# Designing a Minibinder for a cAMP-Binding Protein

The target is a cAMP-binding protein from the Bacteroidota/Chlorobiota group, or possibly one domain of it.

Target sequence: MSYIPPLFEKLNSISKLSKGSFEALNSCFEPKSFPKGSNLLVPGEIQKELYFIQKGVQMAFFENSQKLHVMAFTYPPDFCAIPDSFLLQKPSKYSLTCLSDSEVLALSHKDLQGLFLEYRDIETLFRKMTELILAGVLDRQLEMQSENMQERFRSFCARSPHLLQLAPQKYLASYLGIDPTNFSKLINSIKI

The site lies near the end of this sequence, where helices and loops present hydrophobic side chains among polar groups. The binder is a 92-residue helical miniprotein that meets it mainly through helix 4.

Starting binder sequence: SDELVEEAFQRLYSALERAKSGEEAAQRRALATIVDFVLFIEDRKSPAASEALDRAIEAVKELIRAADPSKTEYIRTLKIMLFILREIRAGQ

Computed backbone of the complex, before any changes:
């Protein structure tokens, strides 16, 4: 078998699995399709499935009576989850919505728990994945607390220019913690 | 190395010229092509890369000038890409 599935490549970049462990894990993933605008999770729901993204862009956000707060975008070849809701099986504070038509591989939390009981290397993989998520959350918290609007904009431009095509600018502004009026001013100040 | 830089610039230039028509598919392709060029060129430090960056900056400025002013999100995206290209060039 010369083809390397994107799921295998992603998992192997985090931690190596034996062939048997990968086959067992892979067999628990089921393909699903969601049209643009689908709500994968709404506040109060428990995320029962982890999604590996094959196509499309999703947005994780919190909305109160005054504002929509974008926490993250997800896109191939990565996973889509509200991590504490999926990992701890608790009600989510966040919404998870498809910004575009999405194709995913879905893994139930129940099946994953069964795999943890049988496969130490799968459990090690998910521990390492959780460690990477924690590091990313801490990095983002530091950016939001220590960088001003211009610094966050520059960091975004250096790190994630591809998001410019994937998400509407109003959601990008929210993601950067920049008021929409100030975001427009920042962009408009760029001389031609 | 210089040949690859010239090929990357020519792909960019061709896509930007087509986008001047105002066709939405061509405009989306132009944006994708600028991102590809950015990712290709960002770590290259050579006279050829500096020259290609200068030409890319001018091509993006021309595309902004040609754009329908009512396409505000498209023009804003192009201005962000112009800023990115200038930042890379300044690091040369």

Every target residue discussed falls between Phe153 and Ile192, so lower numbers always belong to the binder. All structures and outcomes here come from computation, not measurement. Each design is made from, and compared with, the working design: the best so far, initially the starting sequence.

## Along helix 4 and onto helix 2

Q: Does E73Y leave the binder binding the target better or worse?

A: Far worse, by prediction. Glu73, early in helix 4, lies against target Gln169, hydrogen-bonding to it through its own backbone and also bonding to the glutamine's backbone. With tyrosine, no reliable binding arrangement emerges. The bulky ring probably cannot reproduce this close polar fit.

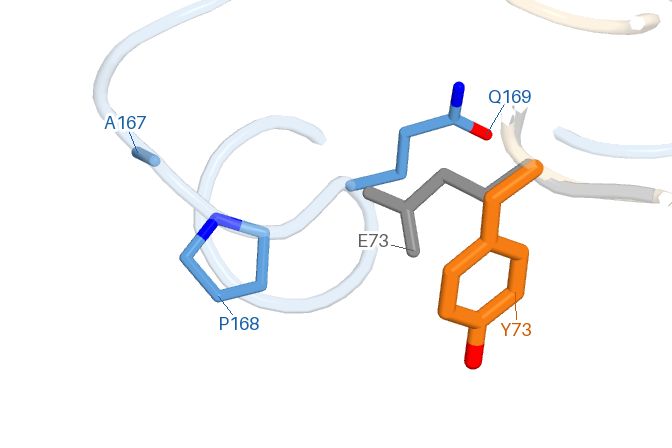
E73Y is overlaid on the earlier pose, with the old side chain gray, the new one orange, and target Ala167, Pro168 and Gln169 blue. These views use one predicted model apiece and draw its polar contacts as dashes; the discussion ignores those that don't recur across predictions.

Q: Is there any binding benefit from E73N?

A: None; it is predicted to be a major liability. The binder can no longer be placed with confidence. Asparagine is polar, but shorter than glutamate and uncharged, which suggests that polarity alone is not enough beside Gln169.

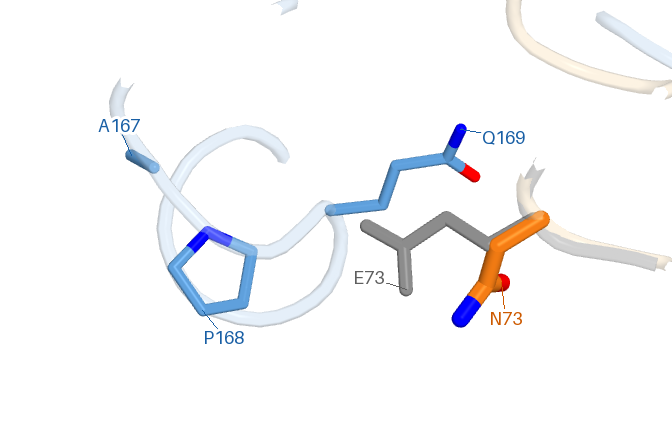
E73N is overlaid on the earlier pose beside target Pro168 and Gln169.

Q: Is I84W an improvement over the working design?

A: No, it is a large step backward in predicted binding. Ile84, farther along helix 4, rests on target Cys157. The tryptophan design has no dependable placement, perhaps because its double ring needs more room than this spot offers.

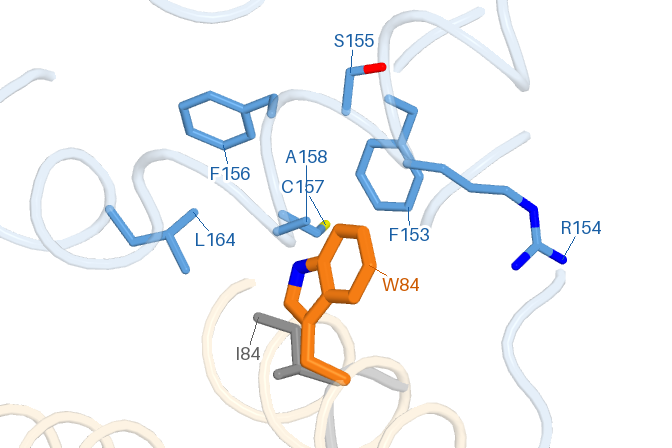
I84W is overlaid on the earlier pose near target Cys157, Ala158 and Leu164.

Q: Is binding enhanced by M81F?

A: Yes, computed binding is enhanced, and M81F is carried forward. Met81 in mid-helix 4 touches target Leu164, and so does Phe81. The partner is unchanged, but a rigid ring may cover the leucine better than a flexible chain.

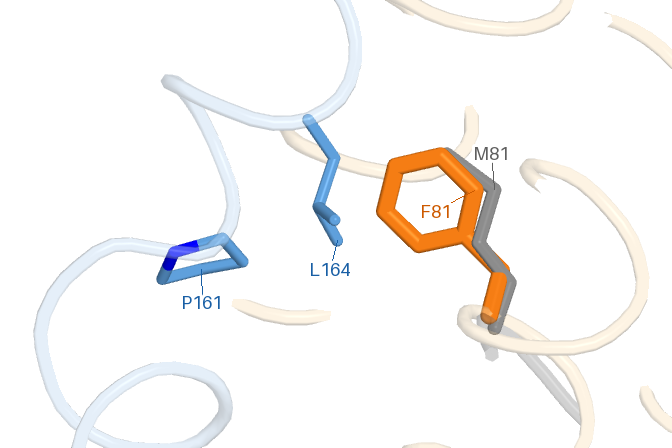
M81F is shown with target Pro161 and Leu164.

Q: How would binding shift if the binder took on E73M/R76Y?

A: It is expected to weaken sharply. Glu73 contacts target Pro168 and bonds to Gln169, while Arg76, a turn away, leans on Gln169 and Ile187. The edited binder has no clear docking position. Methionine's lack of a carboxylate is a plausible cause, but the effects of these edits cannot be separated.

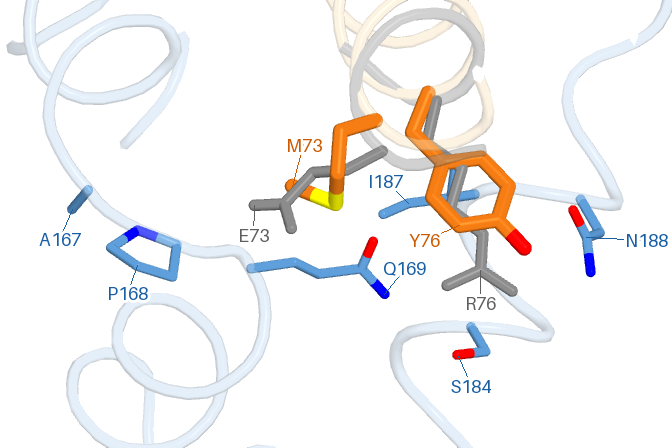
E73M/R76Y is shown with target Pro168, Gln169 and Ile187.

Q: Does V35N/I80Y leave the binder with a better or worse hold on the target?

A: Much worse in the model. Val35 on helix 2 touches target His162, and Ile80 on helix 4 nestles among Phe153, Leu164 and Ile187. Afterward, no trustworthy complex is found. Both edits put polar groups where hydrocarbon sat, and tyrosine adds bulk, so either or both could be responsible.

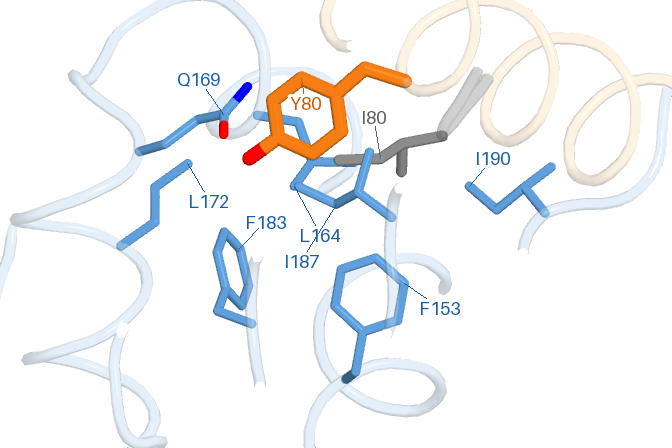
I80Y is shown among target Phe153, Leu164 and Ile187.

## Around target Gln169 and Arg154

Q: Does R76G bring any binding benefit?

A: Yes, a predicted benefit, and R76G joins M81F in the working design. Glycine only grazes Gln169 and Ile187, where arginine lay against them, but binder Lys79 gains a hydrogen bond to the Ile187 backbone. Removing a long side chain may let its neighbors settle better, outweighing glycine's usual cost in a helix.

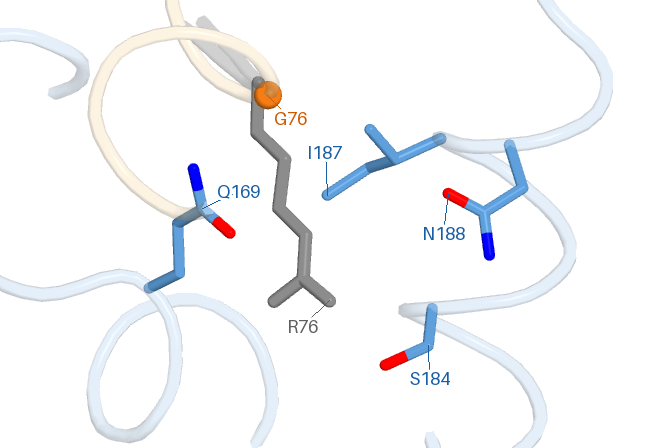
R76G is shown with target Gln169, Ile187 and Asn188.

Q: Does T77Y improve on the working design?

A: No, modelled binding takes a large step backward. Thr77 on helix 4 touches Leu164 and hydrogen-bonds to Gln169. Tyrosine spreads across Leu164, Gln165 and Gln169 and bonds to the Ala167 backbone instead, while Lys79 loses its bond to Ile187. The broader contact apparently fails to repay the displaced bonds.

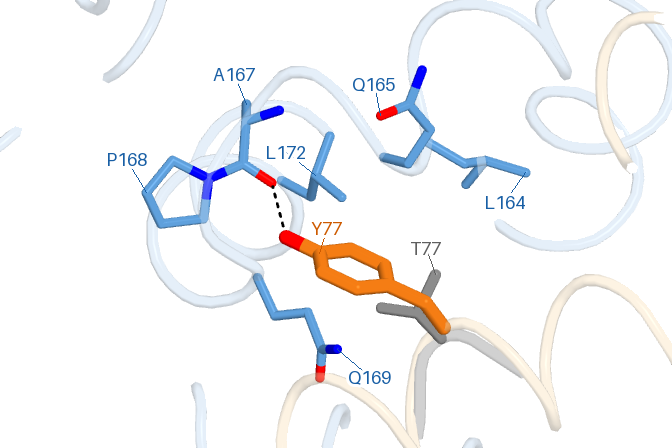
T77Y is shown with target Leu164, Gln165, Ala167 and Gln169.

Q: Does E87Y enhance binding?

A: No, predicted binding is diminished. Glu87, late in helix 4, forms a salt bridge with target Arg154, whereas Tyr87 finds no lasting partner on the target. Losing the charge pair is the likely cost.

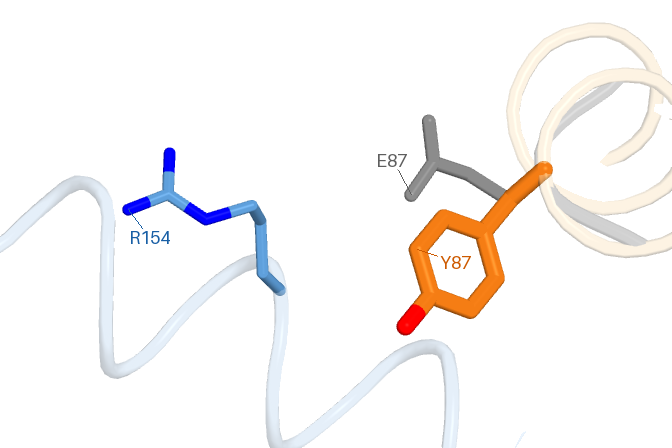
E87Y is shown with target Arg154.

Q: How would binding shift with E73N, now that M81F/R76G is in place?

A: It is predicted to weaken. This time the binder stays docked, and Asn73 keeps the hydrogen bond from its own backbone to Gln169. It loses the packing and the bond to the glutamine's backbone, suggesting that asparagine lacks the necessary reach.

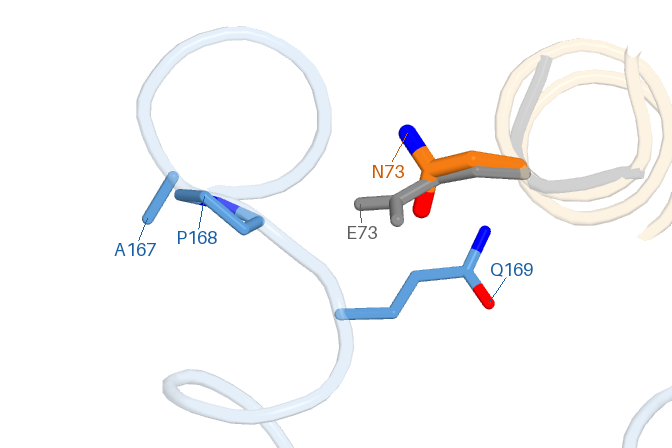
E73N is shown with target Ala167, Pro168 and Gln169.

## The target's Cys157–Gln165 stretch and tail

Q: With I84L, does the binder hold the target better or worse?

A: Better, by prediction, so I84L is kept alongside M81F/R76G. Leucine rests on Cys157 just as isoleucine does. Elsewhere, binder Val35 and Leu39 pick up target Pro161, and Thr77 trades Leu164 for Gln165. Moving the side chain's branch point may subtly reseat the binder and engage helix 2.

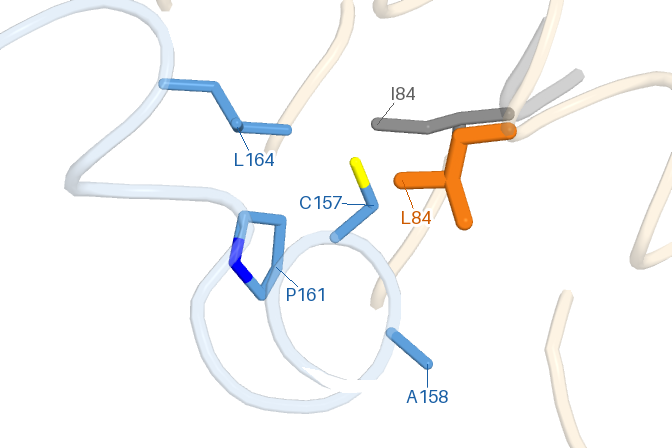
I84L is shown with target Cys157, Pro161 and Leu164.

Q: Is any binding benefit expected from K79I?

A: None; it is computed to be a severe liability. Lys79 on helix 4 lies along target Ile190 and hydrogen-bonds to the backbones of Asn188 and Ile190. With isoleucine, the binder's position becomes uncertain. A hydrocarbon side chain cannot donate those bonds, which probably secure the target's tail.

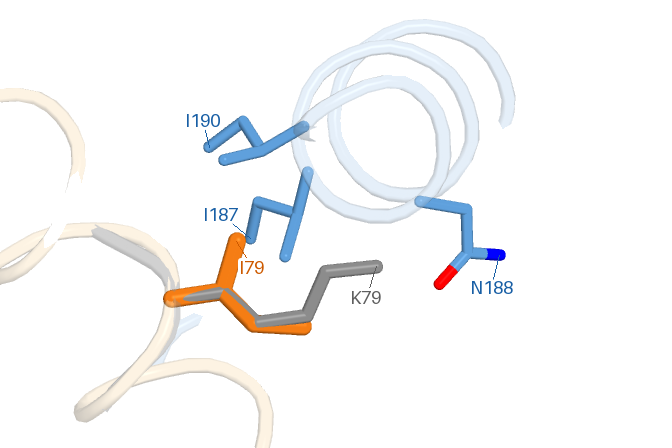
K79I is overlaid on the earlier pose beside target Ile187, Asn188 and Ile190.

Q: Is V35W an improvement for binding the target?

A: No, it is a big predicted setback. Val35 touches Pro161, His162 and Gln165, and tryptophan gives up Gln165. Binder Thr77, Ile80 and Phe81 find new contacts, but Leu39 leaves Pro161, Thr77 leaves Gln165, and Glu73 loses its bond to the Gln169 backbone. Bulk on helix 2 seems to disturb the fit of helix 4.

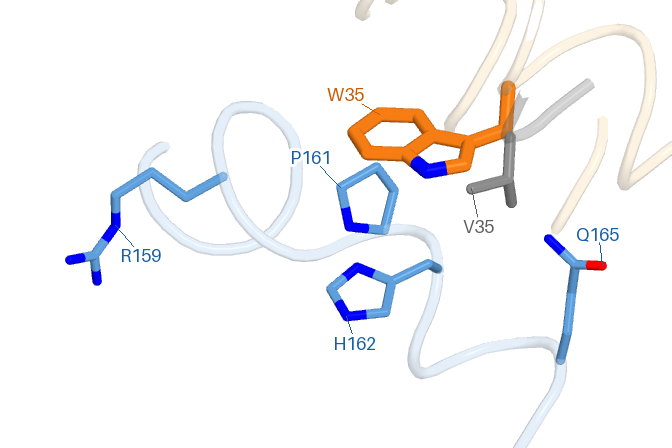
V35W is shown with target Pro161, His162 and Gln165.

Q: Is binding enhanced by K79A/E87A?

A: No, it is greatly diminished in the model, which finds no convincing complex. Alanines can supply neither the hydrogen bonds from Lys79 to the tail nor the salt bridge from Glu87 to Arg154. The earlier single edits suggest that both losses matter, though their shares here are unknown.

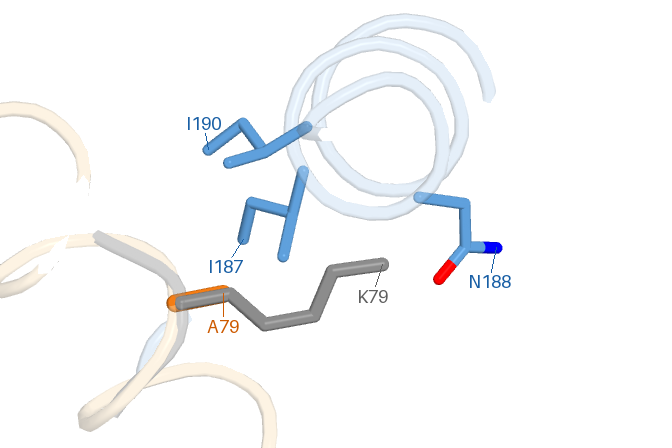
K79A is overlaid on the earlier pose near target Ile187, Asn188 and Ile190.

Q: How would binding respond to E73H/L84E?

A: It is predicted to weaken greatly, with no secure placement on the target. Histidine replaces the glutamate bonded to Gln169, and a charge replaces the leucine against Cys157. Burying a carboxylate is generally costly, but either edit could account for the result.

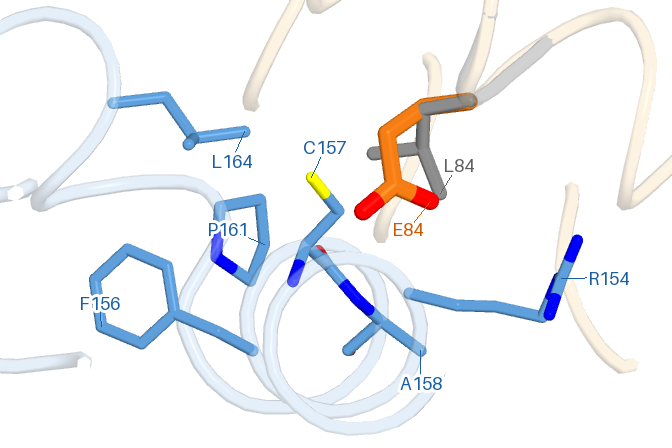
L84E is overlaid on the earlier pose near target Cys157, Pro161 and Leu164.

## The hydrophobic center and its flanks

Q: Does the binder fare better or worse against the target with E42R/I80M?

A: Better, as computed, and both edits enter the working design. On helix 2, Glu42 only brushes target Ala158, whereas Arg42 hydrogen-bonds to its backbone. Met80 keeps isoleucine's contacts with Phe153, Leu164 and Ile187 and also reaches Gln169, perhaps thanks to its flexibility. Binder Arg65 and Lys79 gain contact with Ile192, and Lys79 with Ile187, while Leu39 leaves Pro161 and Phe83 leaves Cys157. This comparison cannot credit either edit alone.

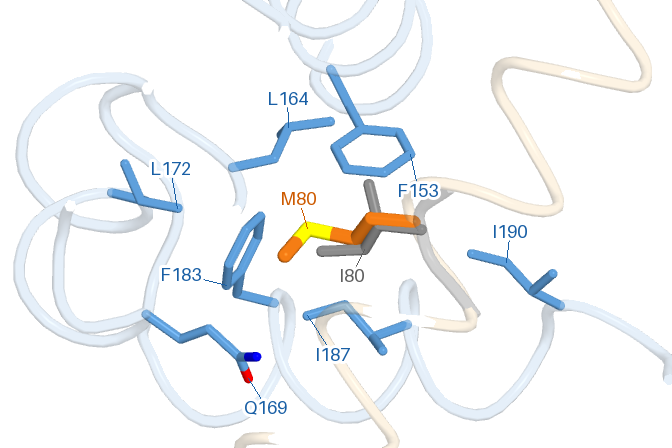
I80M is shown among target Phe153, Leu164, Gln169 and Ile187.

Q: Does R42Q offer any binding benefit?

A: No benefit and no harm are predicted, so Arg42 stays. Glutamine loses the backbone hydrogen bond and hardly reaches Ala158. That bond therefore seems dispensable, hinting that the preceding gain owes more to Met80 or to the removal of Glu42.

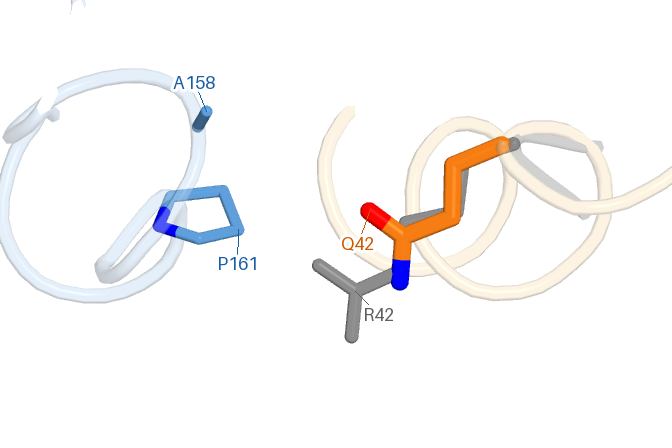
R42Q is shown with target Ala158 and Pro161.

Q: Is K61V an improvement over the working design?

A: No, predicted binding is on par, and Lys61 remains. Either side chain on helix 3 touches target Ile192. Binder Leu82 gains contact with that residue as Arg65 and Lys79 lose it, so the tip of the tail appears to accept different packing arrangements.

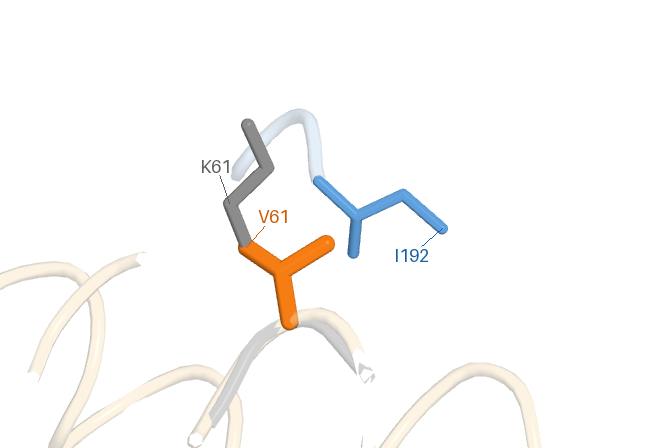
K61V is shown with target Ile192.

## The interface as a whole

The best design overall carries E42R/R76G/I80M/M81F/I84L. It is predicted to bind far better than the starting design, and its interface is modelled with confidence.

Final binder sequence: SDELVEEAFQRLYSALERAKSGEEAAQRRALATIVDFVLFIRDRKSPAASEALDRAIEAVKELIRAADPSKTEYIGTLKMFLFLLREIRAGQ

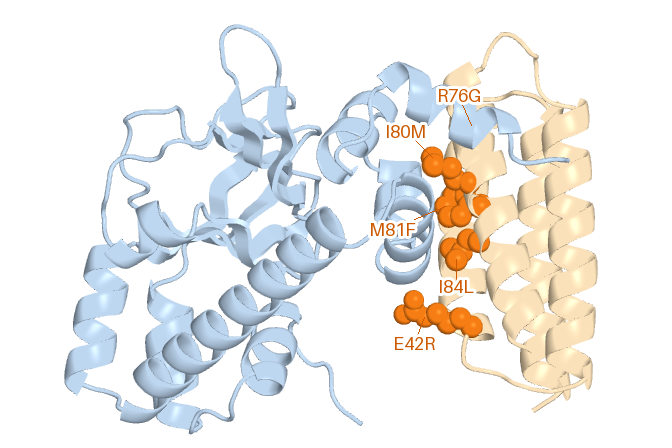
The final complex shows the target in pale blue and the binder in pale orange, with side chains that differ from the start as orange spheres.

The predictions favor a helix 4 with a closely fitted hydrophobic middle. Met80 sits among target Phe153, Leu164 and Ile187, Phe81 covers Leu164, and Leu84 meets Cys157. Phe83, never varied, adds contact with Phe153 and Ile190. Shape appears to matter position by position: an aromatic ring helps at 81, while 84 prefers leucine to isoleucine or tryptophan.

Around that middle, the predictions favor specific polar partners: Glu73 and the small Thr77 for target Gln169, Lys79 for the backbone of the tail, and Glu87 for Arg154. Glycine is preferred to arginine at 76, and compact valine suits 35. The flanks look more tolerant, accepting arginine or glutamine at 42 and lysine or valine at 61.

The edits to avoid, on these predictions, are those that replace Glu73, Lys79 or Glu87 with side chains unable to keep their bonds, and those that put large rings at 35, 77 or 84. Tyrosine at 80 and glutamate at 84 are also suspect, although each appears only alongside another edit.